Interviewer: The target is 2-amino-4-hydroxy-6-hydroxymethyldihydropteridine pyrophosphokinase from Bacteroidia.

Target sequence: MHQVFLGIGGNIGNKRLNAEKIYVLAEEELGVILEKSSVYETPPWGFQAEENFWNQVLYIETGLEPEELLFKIEKIEQQFGRKREPGKYSSREMDIDILYFDDLILNEEKLCIPHPRIARRLFVLVPLVEIAPGFIHPQFKLTNRQLLAQCDDNAQIKKIEL

Starting minibinder: RFSNKEFYEGFKFMQKKYGKLFLKLYKLGQKGDEKGFKKELRKFAKKLGITESEKELSILYELAKEIKNPKNWIFTFFSFMDAFNDDFIEKILQ

Predicted structure:
Amino acid sequence: MHQVFLGIGGNIGNKRLNAEKIYVLAEEELGVILEKSSVYETPPWGFQAEENFWNQVLYIETGLEPEELLFKIEKIEQQFGRKREPGKYSSREMDIDILYFDDLILNEEKLCIPHPRIARRLFVLVPLVEIAPGFIHPQFKLTNRQLLAQCDDNAQIKKIEL
Amino acid sequence: RFSNKEFYEGFKFMQKKYGKLFLKLYKLGQKGDEKGFKKELRKFAKKLGITESEKELSILYELAKEIKNPKNWIFTFFSFMDAFNDDFIEKILQ
């Protein structure tokens, strides 16, 4: 069994309904949800997306190996899929990222673990620190709390209730 | 938005173009030469127009000292530079 942190989020549709649907699908297809962070909202940055992004981290236990986990994640994302509009407003109902998979370090064309942007984004680090402040990033040998302290992201982040 | 393919291709390009430098940095870390390590890394960063903090240099030095596999060092170095320098991949490709 593997210990995995997933980042989930989106910016369109009914956020409560989408979150509830993802929890069901994750337990059906991915594994057991051991813990969920609070949900965090960030306003659109720079240009204007019509809606705020919401983000949450799930801590799961899975028997799936990384490639199969990715495959199942992609299938779940397709169930939330909207056709991408060619214009600037390419919005998503659900986006699921593998943040950490045990202490694995993987660098392949289709999948990098740990996710390369963990250290850049408050909307990833804040929920990670909420549920796993002492978890050590296997590449950088820093805890999530230490990564948060070094993060330069100035995004306004707000804990919300769905 | 993040593209795993672009990240991976950036890593492959960096490994091909700068592999000798990364091995040199690794060897400096492995033999405990912090001053030499930081000097070489500052030289590389200056060439790319990247500003780095003393804290970042120290973290990278400790990683070069602790990591046993040079392939893991090269990937970790790339990942760290990308994580803490917004335009790192773009600058590498120039």
């Amino acid at each position: 069994m593997h210990q995995v942190f997933l980042g989930i989020g989106g910016n369109i549709g009914n956020k409560r309904l989408n979150a509830e649907k993802i929890y069901v699908l994750a337990e059906e297809e991915l594994g057991v949800i051991l813990e969920k962070s609070s949900v965090y909202e960030t306003p659109p940055w720079g240009f204007q997306a019509e809606e705020n992004f919401w983000n949450q981290v799930l801590y799961i236990e899975t028997g799936l190996e990384p490639e199969e986990l990715l495959f199942k994640i992609e299938k779940i994302e397709q169930q939330f899929g909207r056709k991408r509009e060619p214009g600037k407003y390419s919005s998503r109902e659900m986006d699921i990222d593998i943040l950490y998979f045990d202490d694995l370090i993987l660098n392949e064309e289709k999948l990098c673990i740990p996710h390369p942007r963990i250290a850049r984004r408050l909307f990833v680090l804040v929920p990670l620190v909420e549920i796993a402040p002492g978890f050590i990033h296997p590449q950088f040998k820093l805890t999530n709390r230490q990564l948060l302290a070094q993060c330069d992201d100035n995004a306004q982040i707000k804990k919300i209730e769905l | 938005r993040f593209s795993n393919k672009e990240f991976y291709e950036g890593f492959k390009f960096m490994q091909k173009k700068y592999g000798k430098l990364f091995l040199k940095l690794y060897k400096l870390g492995q033999k405990g030469d912090e001053k030499g390590f930081k000097k070489e890394l500052r030289k590389f960063a200056k060439k790319l127009g990247i500003t780095e903090s003393e804290k970042e240099l120290s973290i990278l030095y400790e990683l070069a000292k602790e990591i046993k596999n040079p392939k893991n060092w090269i990937f970790t170095f790339f990942s760290f530079m990308d994580a803490f320098n917004d335009d790192f991949i773009e600058k590498i490709l120039q």

Designer: Every structure and effect on binding here is computed rather than measured.

Interviewer: The first candidate swaps phenylalanine 80 to tyrosine, in the binder's fourth helix. What happens?

Designer: It is predicted to be deleterious, so the starting design remains the running best. Either ring rests against the target's Phe140, so the contacts don't explain it; perhaps the added hydroxyl is costly to bury.

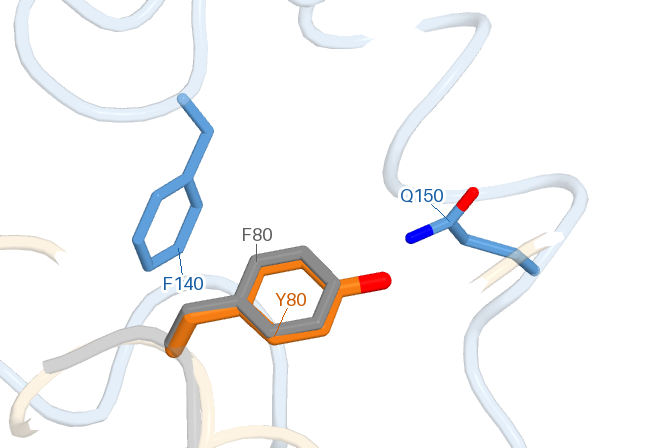
Phenylalanine 80 (gray) to tyrosine (orange), with target Phe140 and Gln150 in blue. Dashes in these pictures mark polar contacts in a single prediction; the text follows the consensus of the predictions, so the two can differ.

Interviewer: And aspartate 82 to tyrosine, in the same helix?

Designer: The modelled interface improves, making this the running best. Aspartate forms salt bridges with target Arg117 and Arg120. Tyrosine instead hydrogen-bonds to both and lies against them and Pro116. Covering that surface while keeping polar contacts may be worth more than the charge pairing.

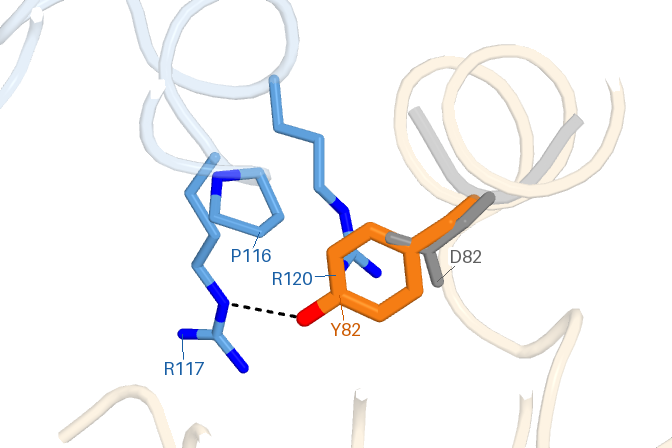
Aspartate 82 to tyrosine, with target Pro116, Arg117 and Arg120.

Interviewer: What about asparagine 4 to methionine, lysine 5 to arginine and glutamate 56 to arginine?

Designer: Together they are predicted to stabilize the complex, and all carry forward. In the first helix, Met4 gives up hydrogen bonds to the target's backbone but reaches its Pro116, while Arg5 gains a salt bridge to target Glu109. In the third helix, Arg56 turns a likely repulsion from target Asp152 into a salt bridge and hydrogen-bonds to nearby Gln150. No swap can be credited alone.

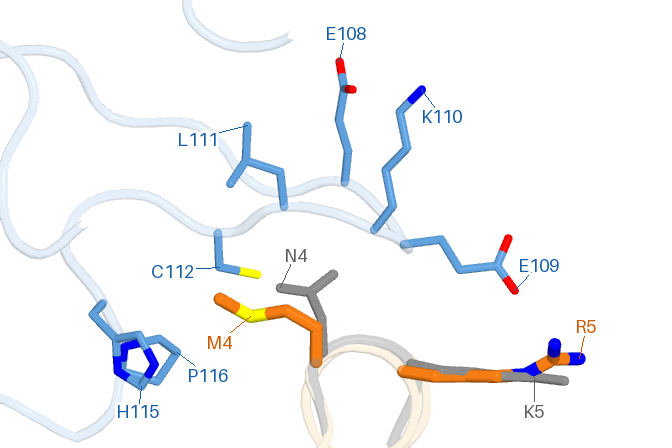
Asparagine 4 to methionine and lysine 5 to arginine, with target Glu109, Cys112 and Pro116.

Interviewer: How does phenylalanine 80 to methionine fare?

Designer: The modelled interface deteriorates sharply, so phenylalanine stays. Methionine still meets target Phe140, but the binder's Phe84 loses touch with target Ala119 and Gln150, and binder Arg56 loses a hydrogen bond to Gln150. A rigid ring may help seat the surrounding residues in a way a flexible chain cannot.

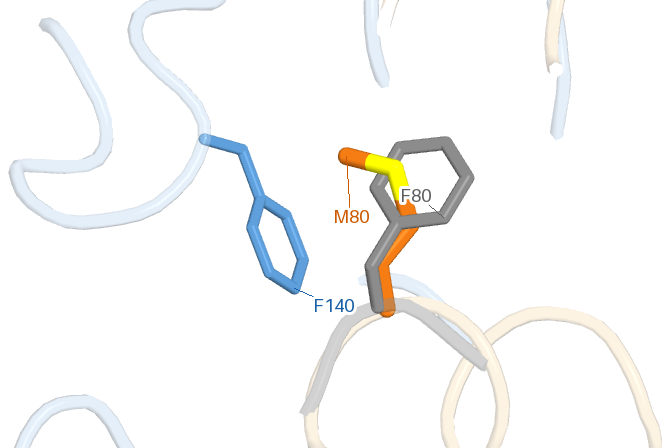
Phenylalanine 80 to methionine, beside target Phe140.

Interviewer: Take lysine 55 to arginine, tyrosine 82 to methionine and aspartate 87 to leucine.

Designer: That candidate is predicted to destabilize the complex and is dropped. Arg55 keeps lysine's contact with target Gln150, and Leu87, in a loop, finds no lasting partner. Met82 retains a backbone hydrogen bond to target Arg120 but loses the ring's packing against it and Pro116. The binder's Asp86 also loosens its hold on Arg120. Losing the ring is a plausible cause, though it is not isolated.

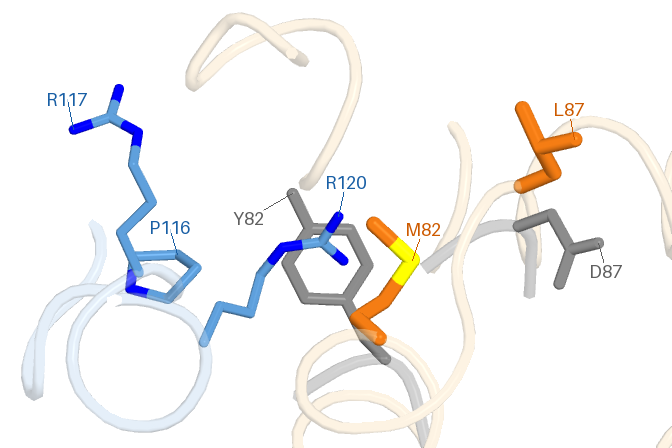
Tyrosine 82 to methionine and aspartate 87 to leucine, with target Pro116, Arg117 and Arg120.

Interviewer: What does phenylalanine 75 to tyrosine do?

Designer: It is predicted to be neutral, and the running best stands. From the fourth helix, both rings touch target Ile105, Asn107 and Gln139, and the hydroxyl adds no hydrogen bond to the target.

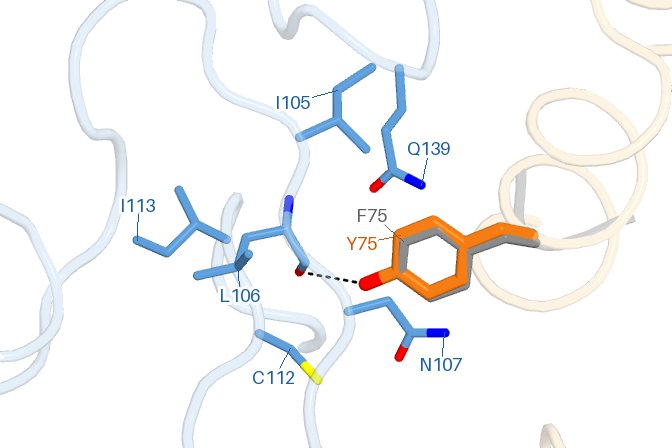
Phenylalanine 75 to tyrosine, with target Ile105, Asn107 and Gln139.

Interviewer: And phenylalanine 37 to alanine, serine 79 to threonine and aspartate 86 to glutamate?

Designer: The modelled interface is about the same, so none is kept. Position 37, in the second helix, has no stable contact with the target either way. Thr79 preserves serine's hydrogen bond to target Gln139, and Glu86, in a loop, preserves the salt bridges to target Arg120 and Arg121. The interface chemistry is largely conserved.

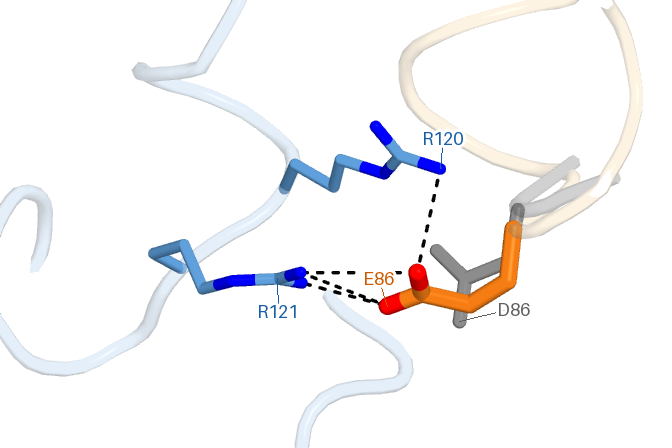
Aspartate 86 to glutamate, with target Arg120 and Arg121.

Interviewer: How about lysine 55 to asparagine, in the third helix?

Designer: The swap is predicted to be neutral and is left behind. Asparagine hydrogen-bonds to target Gln150 where lysine leans against it, but the binder's Arg56 loses a hydrogen bond to that same residue. Gain and loss may cancel.

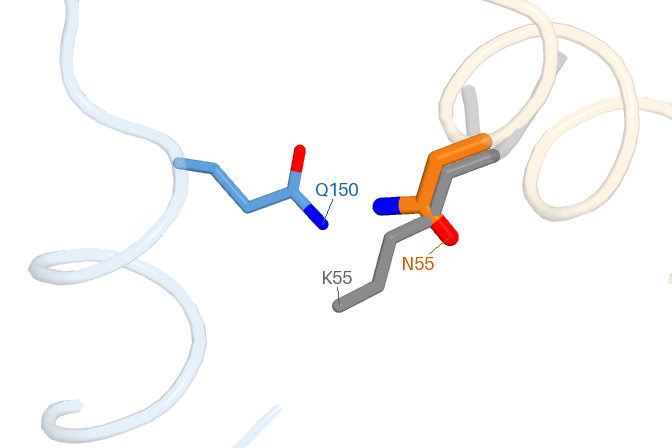
Lysine 55 to asparagine, beside target Gln150.

Interviewer: What comes of tyrosine 8 to tryptophan, phenylalanine 11 to tryptophan and phenylalanine 80 to leucine?

Designer: They are predicted to be strongly deleterious and are discarded. The larger first-helix rings find nothing new: Trp8 covers the same target stretch, Asn107 to Glu109, and Trp11 still only grazes Asn107. Leu80 meets target Phe140, but binder Phe84 loses target Ala119, as it does with Met80. That echo suggests the missing ring matters, although the tryptophans could contribute.

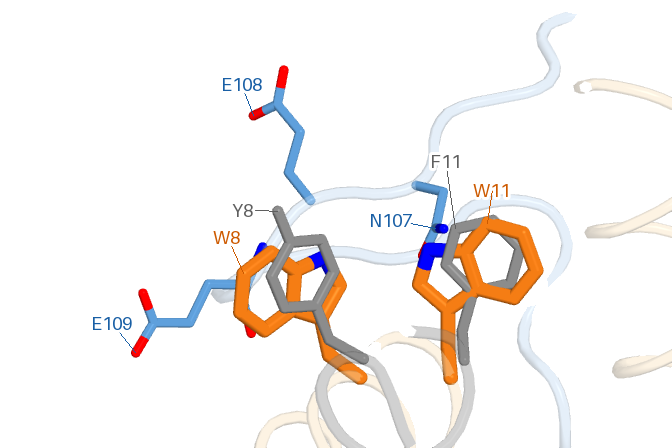
Tyrosine 8 and phenylalanine 11 to tryptophan, with target Asn107, Glu108 and Glu109.

Interviewer: And methionine 4 to tyrosine?

Designer: The modelled interface hardly changes, so methionine remains. Tyrosine sits along the same target residues, Lys110, Leu111 and Cys112, and trades Pro116 for His115, apparently an even exchange.

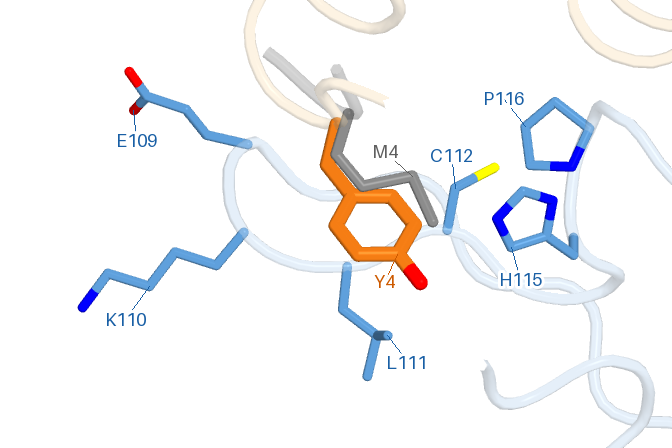
Methionine 4 to tyrosine, with target Lys110, Leu111, Cys112, His115 and Pro116.

Interviewer: Consider arginine 56 to valine, isoleucine 59 to valine and phenylalanine 75 to serine.

Designer: This candidate is predicted to destabilize the complex greatly and goes no further. Val56 loses the salt bridge to target Asp152 and the hydrogen bonds to Gln150, while Val59 falls short of target Leu142. Ser75 hydrogen-bonds to target Gln139 but gives up the ring's packing there and against Ile105 and Asn107. Each side chain shrinks, and their shares of the loss cannot be separated.

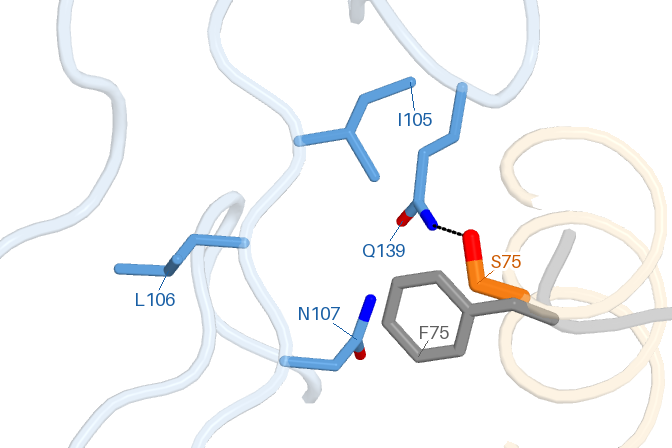
Phenylalanine 75 to serine, with target Ile105, Asn107 and Gln139.

Interviewer: What about arginine 1 to isoleucine, at the binder's amino terminus?

Designer: It is predicted to be neutral, and arginine stays. Salt bridges to target Glu77, Asp95 and Asp97 give way to a light brush with Trp45 and Arg117. The contacts don't explain this tolerance; charge pairs at a possibly mobile chain end may count for little.

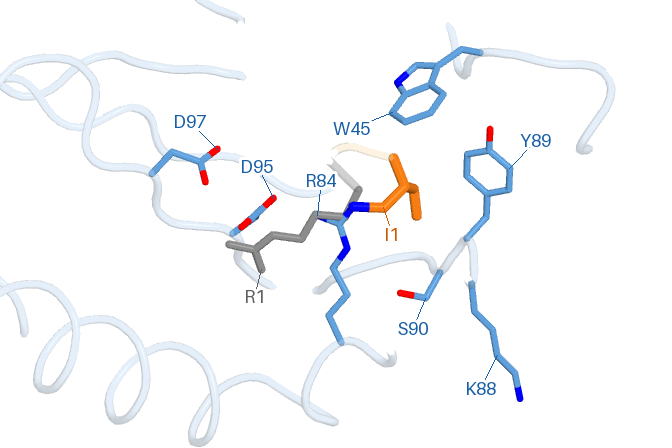
Arginine 1 to isoleucine, with target Trp45, Asp95 and Asp97.

Interviewer: And phenylalanine 7 to histidine, asparagine 72 to glutamine and aspartate 86 to glutamate?

Designer: The combination is predicted to be beneficial and becomes the running best. His7, in the first helix, keeps target Pro116 but loses Cys112. Gln72, in the fourth, just reaches target Ile105, where asparagine has no lasting contact. Glu86 maintains the salt bridges to target Arg120 and Arg121. These contacts offer no clear reason for the gain, and Glu86 also appears in an earlier neutral candidate.

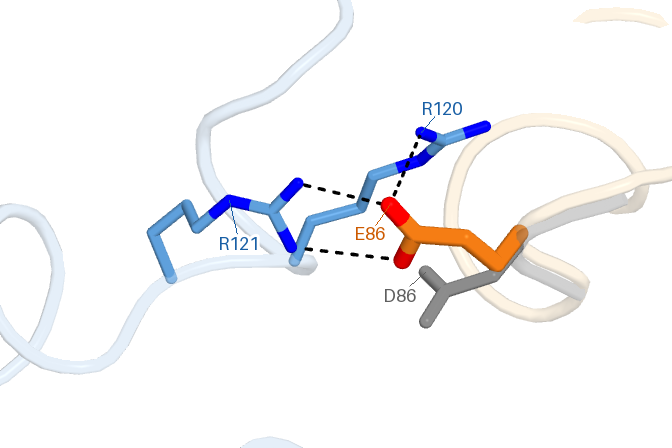
Aspartate 86 to glutamate, beside target Arg120 and Arg121.

Interviewer: How do histidine 7 to phenylalanine, methionine 14 to phenylalanine and phenylalanine 75 to tyrosine fare?

Designer: The modelled interface holds level, so they are not adopted. Phe7 regains target Cys112, position 14 still makes no sustained contact, and Tyr75 keeps phenylalanine's partners. This hints that histidine is not essential at 7, though the accompanying swaps could mask an effect.

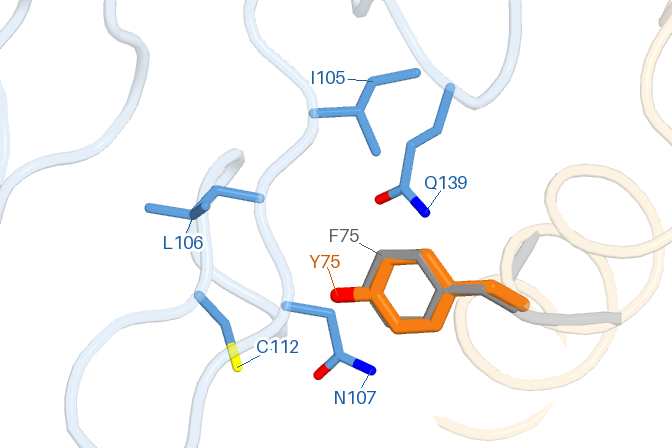
Phenylalanine 75 to tyrosine, near target Ile105, Asn107 and Gln139.

Interviewer: What does glutamate 9 to arginine do, in the first helix?

Designer: It is predicted to be neutral and is not kept. Glutamate sits near the like-charged target Glu109, and arginine forms a salt bridge with it. That looks attractive, but the binder's Arg5 already pairs with Glu109, perhaps leaving little to gain.

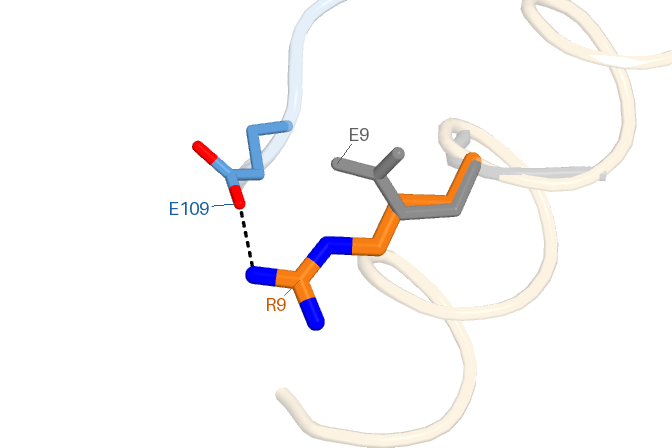
Glutamate 9 to arginine, beside target Glu109.

Interviewer: Which design comes out best overall?

Designer: The one carrying Met4, Arg5, His7, Arg56, Gln72, Tyr82 and Glu86. Its modelled interface improves greatly on the start and is predicted with confidence.

Final sequence: RFSMREHYEGFKFMQKKYGKLFLKLYKLGQKGDEKGFKKELRKFAKKLGITESEKRLSILYELAKEIKNPKQWIFTFFSFMYAFNEDFIEKILQ

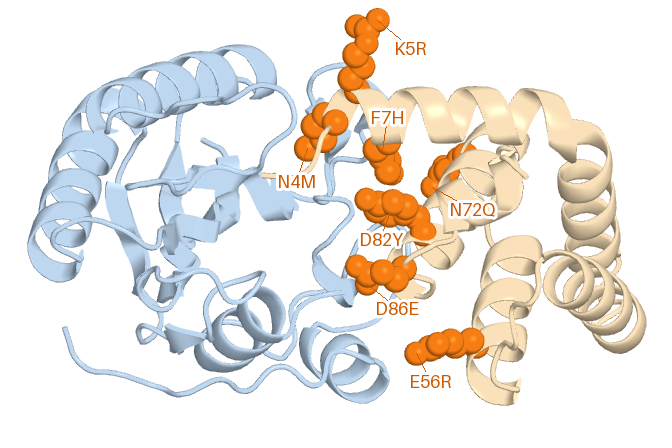
The final complex, with the target pale blue, the binder pale orange and side chains that differ from the start as orange spheres.

Interviewer: So what does this target want from a binder?

Designer: The predictions favor an aromatic face on the fourth helix. The clearest evidence is for phenylalanine at 80, against target Phe140, and tyrosine at 82, across target Pro116, Arg117 and Arg120. Either phenylalanine or tyrosine suits position 75.

Around that core, they favor complementary charges, though the evidence comes from grouped swaps: arginine at 5 for target Glu109, arginine at 56 for target Asp152, and either acidic residue at 86 for target Arg120 and Arg121. Position 4 accepts methionine or tyrosine against target Lys110 to Cys112.

They argue against tyrosine or, especially, methionine at 80, and against shrinking 56, 59 and 75 together. Leucine at 80 and methionine at 82 are suspect too. Nor do they reward every salt bridge: adding one at 9 or removing those at 1 leaves predicted binding about the same.